Biochemist: The target is an RNase H type-1 domain-containing protein from Gordonia: MTPVPTAIPLAAGVIMPRVLPVHDVHLAVMRFDADRCRYLAMSGLGTWSAEVHTRWPRVAAIDALHALRSSISSDVSIRVVADIERPRPTPGHARQLEACFPRVRLESAHAADHRPLELVSSALRKWLRRAAATLPAIVVATDGSVKGAAIGSAWLAANGEYGSLRRVDRSRHPHIRRVLIAELEAAAAAVDAIPNRRLDVLMDCRDALDVIAAWRRGGPGPAWLSAASPDISAFRRAVASDRGRLAFRWVPGHDGMLLNEGADSLSKIARRRAERVVTTSDARRRSADIAAAFAPQALVPEAS

The starting minibinder is: LLKILKKDYDIDNDKSYEIFIKIFEKEFGEHPVNPLDWILEAFKEKGKILTAKDAKSIVKVFKKIKKDQ

Backbone model:
């Protein structure tokens, strides 16, 4: 580093050099459970990792961008390539991210980024799975509800976490197939929401469990299911590749088990949302009341 | 700002969205909340509700960013 000449101070009109080195960073963000994410960013300058108390990978990604900008010299431009949930940032979002984090760009992967992303994602997943290995399985009840073309699917965990999804079946499947779709989408939603903890999934649909069992044995299951829902297609891959984390058990429906009754009620609210016969506000408040009433009272000891 | 942490928001409802955005801008200024827009698009696409817990997690991250600036 050469000293500045002593005879010439920085005069008015002297412009600092604008050519900045660009540093490539590959970022993975994953949910640990229903209320925590973790990220891992890797580059030639080092690694960055943290837990963020959010269920939203994008919120954790914003925290990661802040950590990168704060720890890397302001004279370095940072190119961040991330494996985050869709949709990816638009060019407008990218400009706005850069306004918030100067000289930070969040970009889509090129071919050259695939291996670094795979390495960082694999490392993060292995870390999360080791961290979860001694924690008890989370007990989760799931259920589906179908009326006409309206489908509701829901899950309720013993710890009070819950989720649901709704849709109108535009493929006009017969009722029996819609029921199977609803049940499998409910299980898929639970597994997606809690991707890195052990789960004991309770289901009251033997047909859904038979499909899952076939998938665990490496079988294809019914061919029409893969075209029925992208969520089911992703769930099939998780069931096949993630057998040590996921357990699926049959329970009798309508037999007084509180978690299952809660999941049933949540699925019906979601189905009524698909029918547009309840408002989002009413559905939300009723769903929260159901989770509060059925999860804590159903307390199965923290063991499996 | 404490009240934002105790209320759920339906991002699919334009009034609910505007209320959340106005409260957020009051705390963090009228500066564009565009990283927030990217986060909130995931709620709309999945038909999800922005819960009080979700709002708290978003506020915590943005407070950390503002504190360091």
């Amino acid at each position: 580093m050469t000293p500045v000449p002593t005879a010439i101070p920085l005069a008015a009109g002297v412009i600092m050099p604008r050519v900045l080195p660009v540093h490539d960073v590959h970022l993975a963000v994953m949910r640990f459970d229903a209320d925590r994410c973790r990220y891992l960013a890797m580059s030639g300058l080092g690694t960055w990792s943290a837990e963020v108390h959010t269920r939203w990978p994008r919120v954790a990604a914003i925290d990661a961008l802040h950590a990168l900008r704060s720890s890397i010299s302001s004279d370095v431009s940072i190119r961040v390539v991330a494996d985050i949930e869709r949709p990816r940032p638009t060019p407008g979002h990218a400009r706005q991210l850069e306004a918030c984090f100067p000289r930070v760009r969040l970009e889509s992967a090129h071919a050259a980024d695939h291996r670094p992303l795979e390495l960082v994602s694999s490392a993060l997943r292995k870390w999360l799975r080791r961290a979860a290995a001694t924690l008890p399985a989370i007990v989760v009840a799931t259920d589906g509800s179908v009326k006409g073309a309206a489908i509701g699917s829901a899950w309720l965990a013993a710890n009070g976490e819950y989720g649901s999804l709704r849709r109108v079946d535009r493929s006009r499947h017969p009722h029996i197939r819609r029921v199977l779709i609803a049940e499998l989408e409910a299980a898929a939603a639970a597994v997606d929401a809690i991707p890195n903890r052990r789960l004991d999934v309770l289901m009251d649909c033997r047909d859904a469990l038979d499909v899952i069992a076939a998938w665990r044995r490496g079988g294809p299951g019914p061919a029409w299911l893969s075209a029925a829902s992208p969520d089911i297609s992703a769930f099939r891959r998780a069931v096949a590749s993630d057998r040590g984390r996921l357990a699926f058990r049959w329970v009798p429906g309508h037999d007084g088990m509180l978690l299952n009754e809660g999941a049933d009620s949540l699925s019906k609210i979601a189905r009524r949302r698909a029918e547009r016969v309840v408002t989002t506000s009413d559905a939300r408040r009723r769903s929260a009341d159901i989770a509060a009433a059925f999860a804590p009272q159903a307390l199965v000891p923290e063991a499996s | 700002l404490l009240k934002i942490l105790k209320k759920d928001y339906d991002i699919d409802n334009d009034k609910s969205y505007e209320i959340f955005i106005k409260i957020f801008e009051k705390e963090f200024g009228e500066h564009p909340v565009n990283p927030l827009d990217w986060i909130l698009e995931a709620f709309k696409e999945k038909g999800k509700i922005l819960t009080a817990k979700d709002a708290k997690s978003i506020v915590k991250v943005f407070k950390k960013i503002k504190k360091d600036q």

None of these binders has been made or assayed, so every structure and outcome is a prediction.

What does Trp38Gln do to the binder?

Structural biologist: Trp38, in helix 3, nestles among target residues including Arg58, Ile62, Ile84 and Leu106. The swap is a large predicted loss, with no reliable bound structure. Glutamine probably cannot fill this largely nonpolar pocket as the indole ring does.

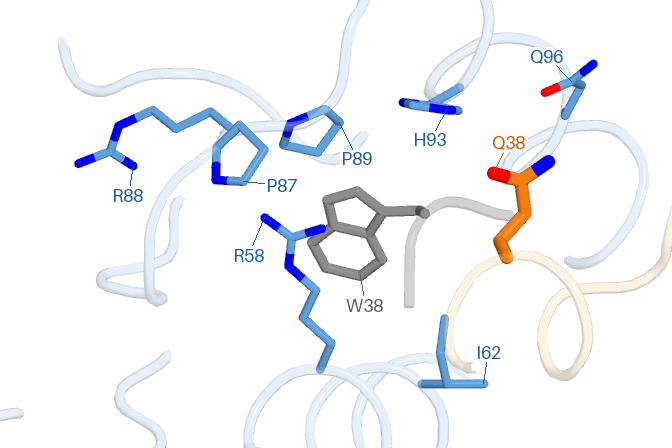
Trp38Gln overlaid on the starting pose near target Arg58, Ile62 and His93, with the old side chain gray, the new one orange and target residues blue. These views use one predicted model apiece and draw its polar contacts as dashes; the text counts only contacts that most of the models share.

Biochemist: What about Asn34Ser + Glu41Leu + Glu45Ile?

Structural biologist: Along binder helix 3, Asn34 and Glu41 hydrogen-bond to target Gln96 and His93 respectively, and Glu45 rests on target Pro87. This candidate is far less likely to bind, by the model. It finds no convincing placement, and the three swaps' effects cannot be separated.

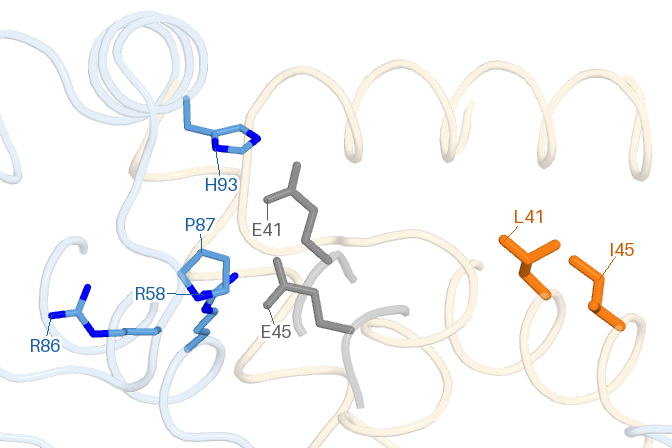
Glu41Leu and Glu45Ile overlaid on the starting pose near target Arg58, Pro87 and His93.

Biochemist: And Ile65Gln?

Structural biologist: Ile65, in helix 4, lies against target His66 and Phe101. The swap is expected to hurt badly, and the pose becomes uncertain. A polar amide presumably suits those rings poorly.

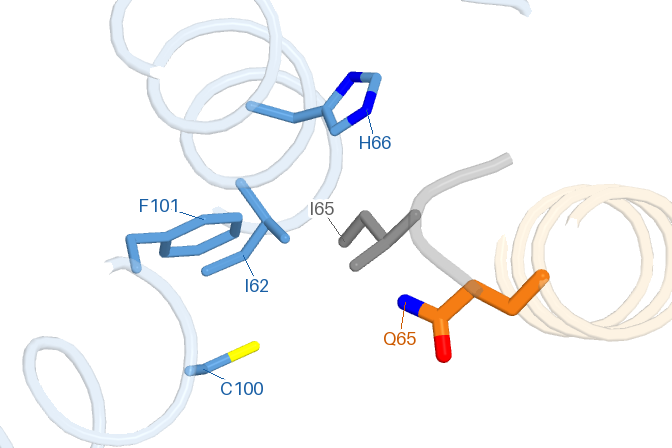
Ile65Gln overlaid on the starting pose near target His66 and Phe101.

Biochemist: How does Gly47Asp fare?

Structural biologist: Gly47 sits in a binder loop without any lasting target contact. The swap is a large predicted gain, making this candidate the current lead. Asp47 forms salt bridges with target Arg166, Arg273 and Arg284, so charge complementarity is the likely reason. Binder Asp10 also gains a hydrogen bond to target Ser281, and binder Lys48 engages target Tyr162.

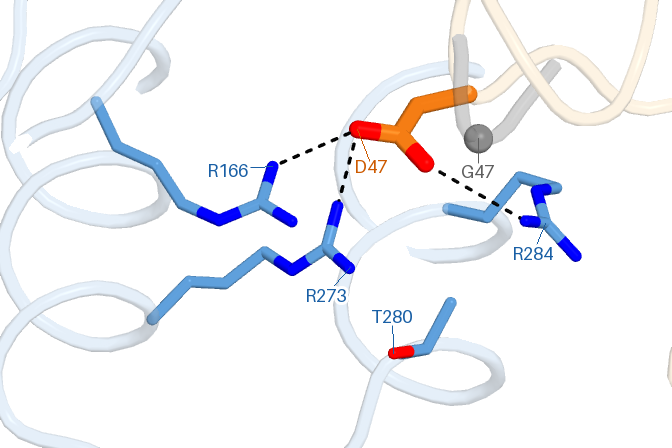
Gly47Asp near target Arg166, Arg273 and Arg284, with the old binder overlaid on the new pose.

Biochemist: With Asp47 in place, what does Asp10Gln do?

Structural biologist: Asp10, in a loop, pairs with target Arg284 besides bonding to Ser281. The swap is expected to hurt. Gln10 only grazes target Arg285 and Asp289, and binder Asp12 loses its own bridge to Arg284. This patch seems to prefer a negative charge.

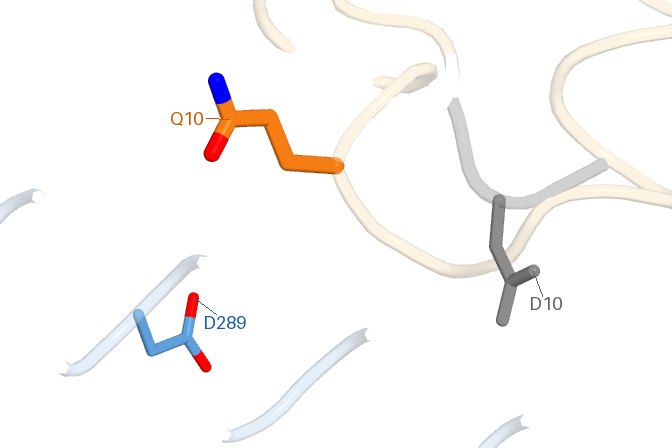
Asp10Gln near target Asp289, with the old binder overlaid on the new pose.

Biochemist: What about Phe62Arg?

Structural biologist: Phe62, in helix 4, leans on target Ile62. The predicted loss is large, with no dependable pose. Arginine probably puts a charge where a nonpolar contact is needed.

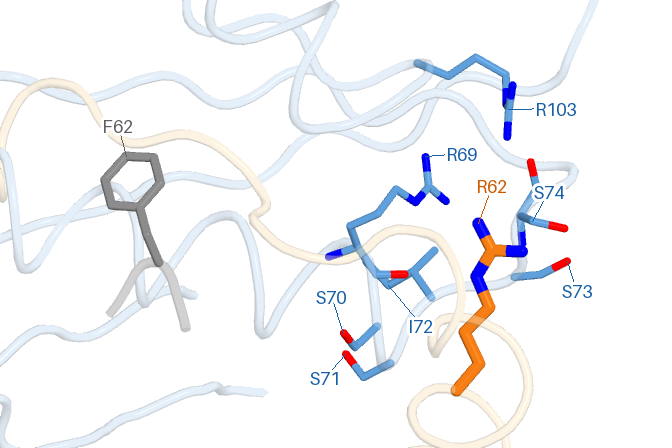
Phe62Arg overlaid on the lead's pose near target Arg69, Ser70 and Arg103.

Biochemist: And Ile39Val + Glu41Ala + Phe62Arg?

Structural biologist: Binder Ile39, in helix 3, contacts target Arg58, Val59 and Ile62. Glu41 brushes target Arg58 and His93, and Phe62 meets target Ile62. By the model, this candidate is much less likely to bind and has no clear placement. Phe62Arg does that alone, so we learn little about the other swaps.

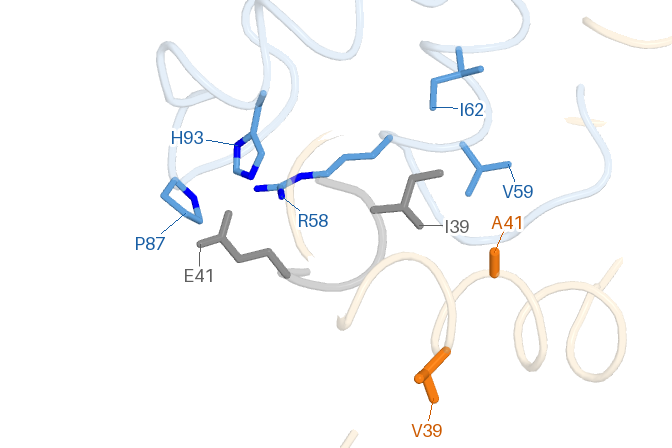
Ile39Val and Glu41Ala overlaid on the lead's pose near target Arg58, Val59 and His93.

Biochemist: What happens with Ser16Asp + Asn34Ala?

Structural biologist: Ser16, in helix 2, has no consistent target contact, and Asn34 now only skims target Gln96. The pair is expected to help, and both join the current lead. Ala34 settles against Gln96, while Asp16 stays off the interface. Binder Asp12 gains packing with target Arg284, and binder Glu45 a salt bridge to target Arg58. Alanine may steady the helix, but neither swap can be credited alone.

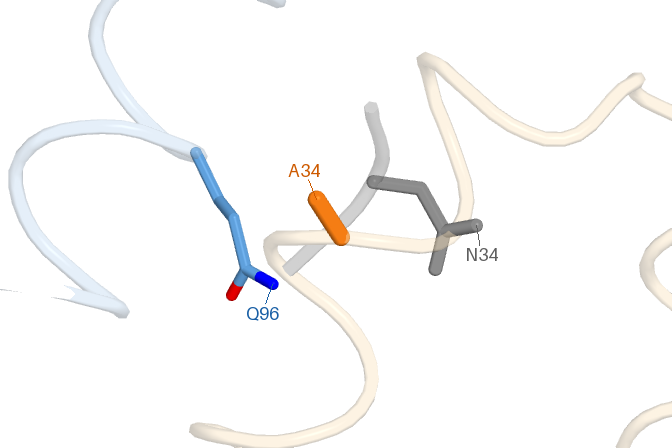
Asn34Ala beside target Gln96.

Biochemist: How about Val61Arg?

Structural biologist: Val61, in helix 4, fits against target Val59, Ile62 and Asp63. The swap is a large predicted loss. Arg61 makes a salt bridge to Asp63 and a hydrogen bond to the target's His53 backbone, but binder Ser57 lets go of target Thr54, and binder Ile49 of target Ala288. The long side chain may push neighboring contacts apart.

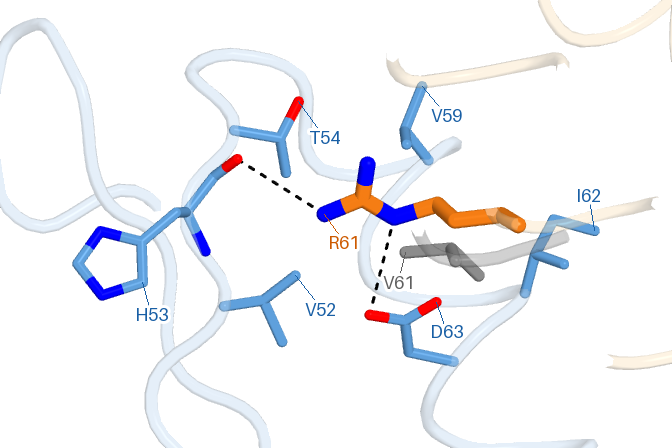
Val61Arg among target His53, Thr54, Val59 and Asp63.

Biochemist: And Asp37Thr + Asp54Tyr?

Structural biologist: Asp37, in helix 3, hardly reaches target His93, whereas Asp54, in helix 4, bridges to target Arg55 and hydrogen-bonds to target Trp56. Together the swaps are expected to hurt severely, leaving no trustworthy pose. Losing Asp54's polar contacts is a plausible cause, though that swap is not isolated.

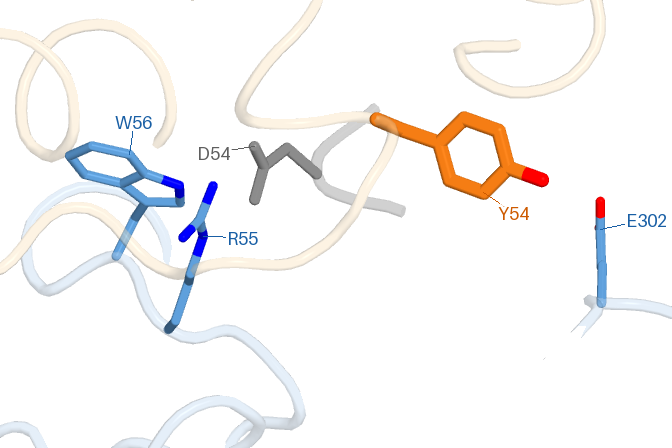
Asp54Tyr overlaid on the lead's pose near target Arg55 and Trp56.

Biochemist: What does Ile21Thr + Glu41Trp + Asp68Ser give?

Structural biologist: Ile21, in helix 2, has no regular target partner. Glu41 hydrogen-bonds to target His93, and Asp68, in helix 4, to target His66. The candidate is more likely to bind, by the model, and becomes the current lead. Trp41 lies against target Pro87 and Arg88, Ser68 just brushes His66, and Thr21 remains unengaged. The broad ring covering that target loop may explain the gain, but the other swaps could contribute.

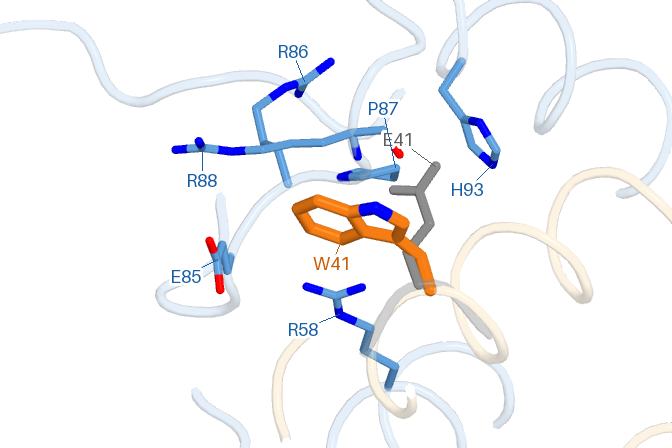
Glu41Trp near target Pro87, Arg88 and His93.

Biochemist: What about Ile39Phe + Lys46Met + Ile49Gln?

Structural biologist: Ile39 sits against target Arg58, Val59 and Ile62, and Lys46, also in helix 3, against target Trp56. Loop residue Ile49 contacts target Arg284, Arg285 and Ala288. The result is a large predicted loss. Phe39 shifts to Trp56 and Val59, while Met46 and Gln49 make only glancing contacts. Binder His31 and Ala42 gain contacts, but Trp38 loses target Ala61 and Ile84 and its backbone hydrogen bond to Arg58. Phenylalanine's bulk may unseat its neighbor, although any of the swaps could matter.

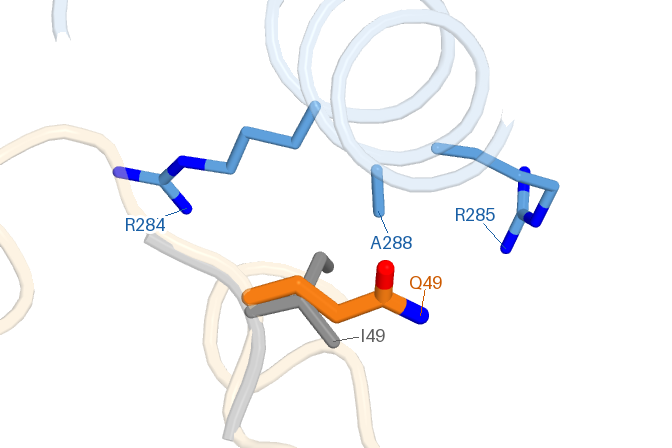
Ile49Gln beside target Arg284, Arg285 and Ala288.

Biochemist: And Pro35Ile + Trp38Gln + Val61Asn?

Structural biologist: Pro35, in helix 3, touches target Ile62, Leu97 and Cys100. Trp38 occupies its pocket, and Val61 meets target Val59, Ile62 and Asp63. This combination is expected to hurt greatly, and no credible pose emerges. Trp38Gln alone is a large predicted loss, so the others cannot be judged.

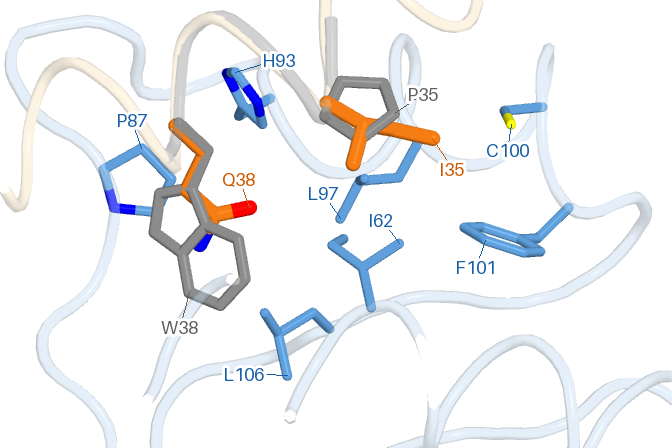
Pro35Ile and Trp38Gln overlaid on the lead's pose near target Ile62, Leu97 and Leu106.

Biochemist: How does Phe43Val + Asp47Glu + Ser68Asn compare?

Structural biologist: Phe43, in helix 3, rests on target Trp56, Asp47 pairs with target Arg273 and Arg284, and Ser68 grazes target His66. Predicted binding is essentially unchanged, so the current lead stays. Val43 still meets Trp56, Glu47 bridges target Arg166 and Arg273, and Asn68 hydrogen-bonds to target His66 and Ser70. Binder Lys48 comes near the like-charged target Arg55. The swaps may each be tolerated, or their effects may cancel.

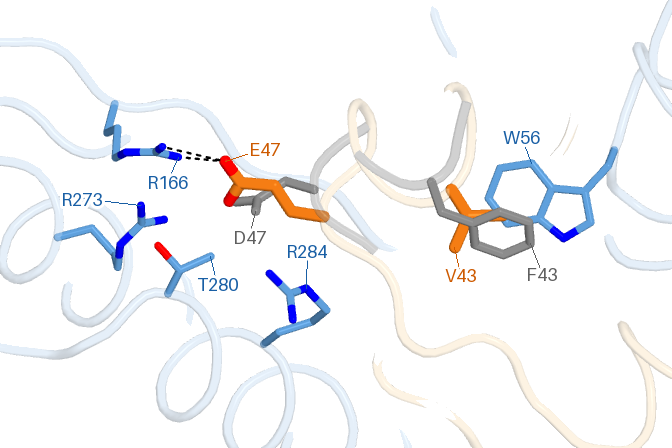
Phe43Val and Asp47Glu with target Trp56, Arg166, Arg273 and Arg284.

Biochemist: What does Ile65Tyr do?

Structural biologist: Ile65 still contacts target His66 and Phe101. The swap is a predicted loss. Tyr65 keeps both partners and adds a hydrogen bond to the target's Cys100 backbone, while binder Lys64 slips off His66. The contacts do not fully explain this, though the ring may be too bulky.

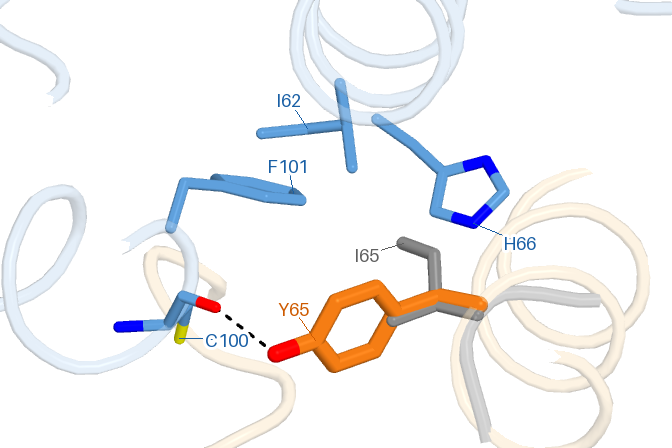
Ile65Tyr near target His66, Cys100 and Phe101.

Biochemist: Which candidate ranks highest overall?

Structural biologist: The one carrying Ser16Asp + Ile21Thr + Asn34Ala + Glu41Trp + Gly47Asp + Asp68Ser, a large predicted gain over the start with a confidently modelled interface. Its sequence is: LLKILKKDYDIDNDKDYEIFTKIFEKEFGEHPVAPLDWILWAFKEKDKILTAKDAKSIVKVFKKIKKSQ

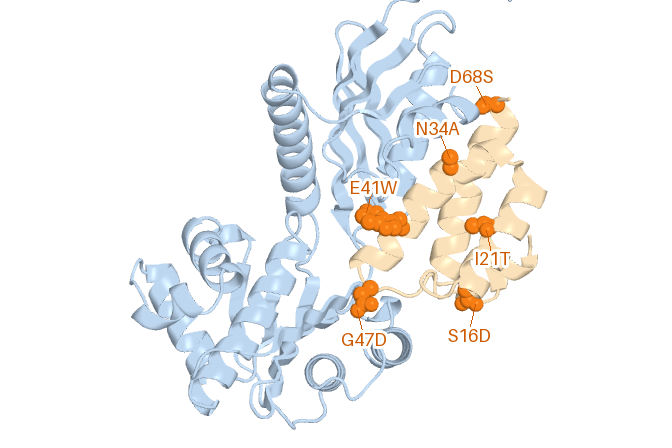
The whole final complex, with the target pale blue, the binder pale orange and side chains that differ from the start as orange spheres.

Biochemist: So what does this target want from a binder?

Structural biologist: The predictions favor a nonpolar face on binder helices 3 and 4. Trp38 fills the pocket, Pro35, Ile39, Val61 and Phe62 gather around target Ile62, and Ile65 meets target His66 and Phe101.

Around that face, they favor acidic binder residues opposite the target's arginines, most clearly at positions 47 and 10, and probably at 12 and 54. A small Ala34 and a broad Trp41 also look suitable, though each appears only alongside other swaps.

They argue against glutamine at binder positions 10, 38 or 65, arginine at 61 or 62, and tyrosine at 65. An extra hydrogen bond or salt bridge seems a poor trade when it disturbs the packing nearby.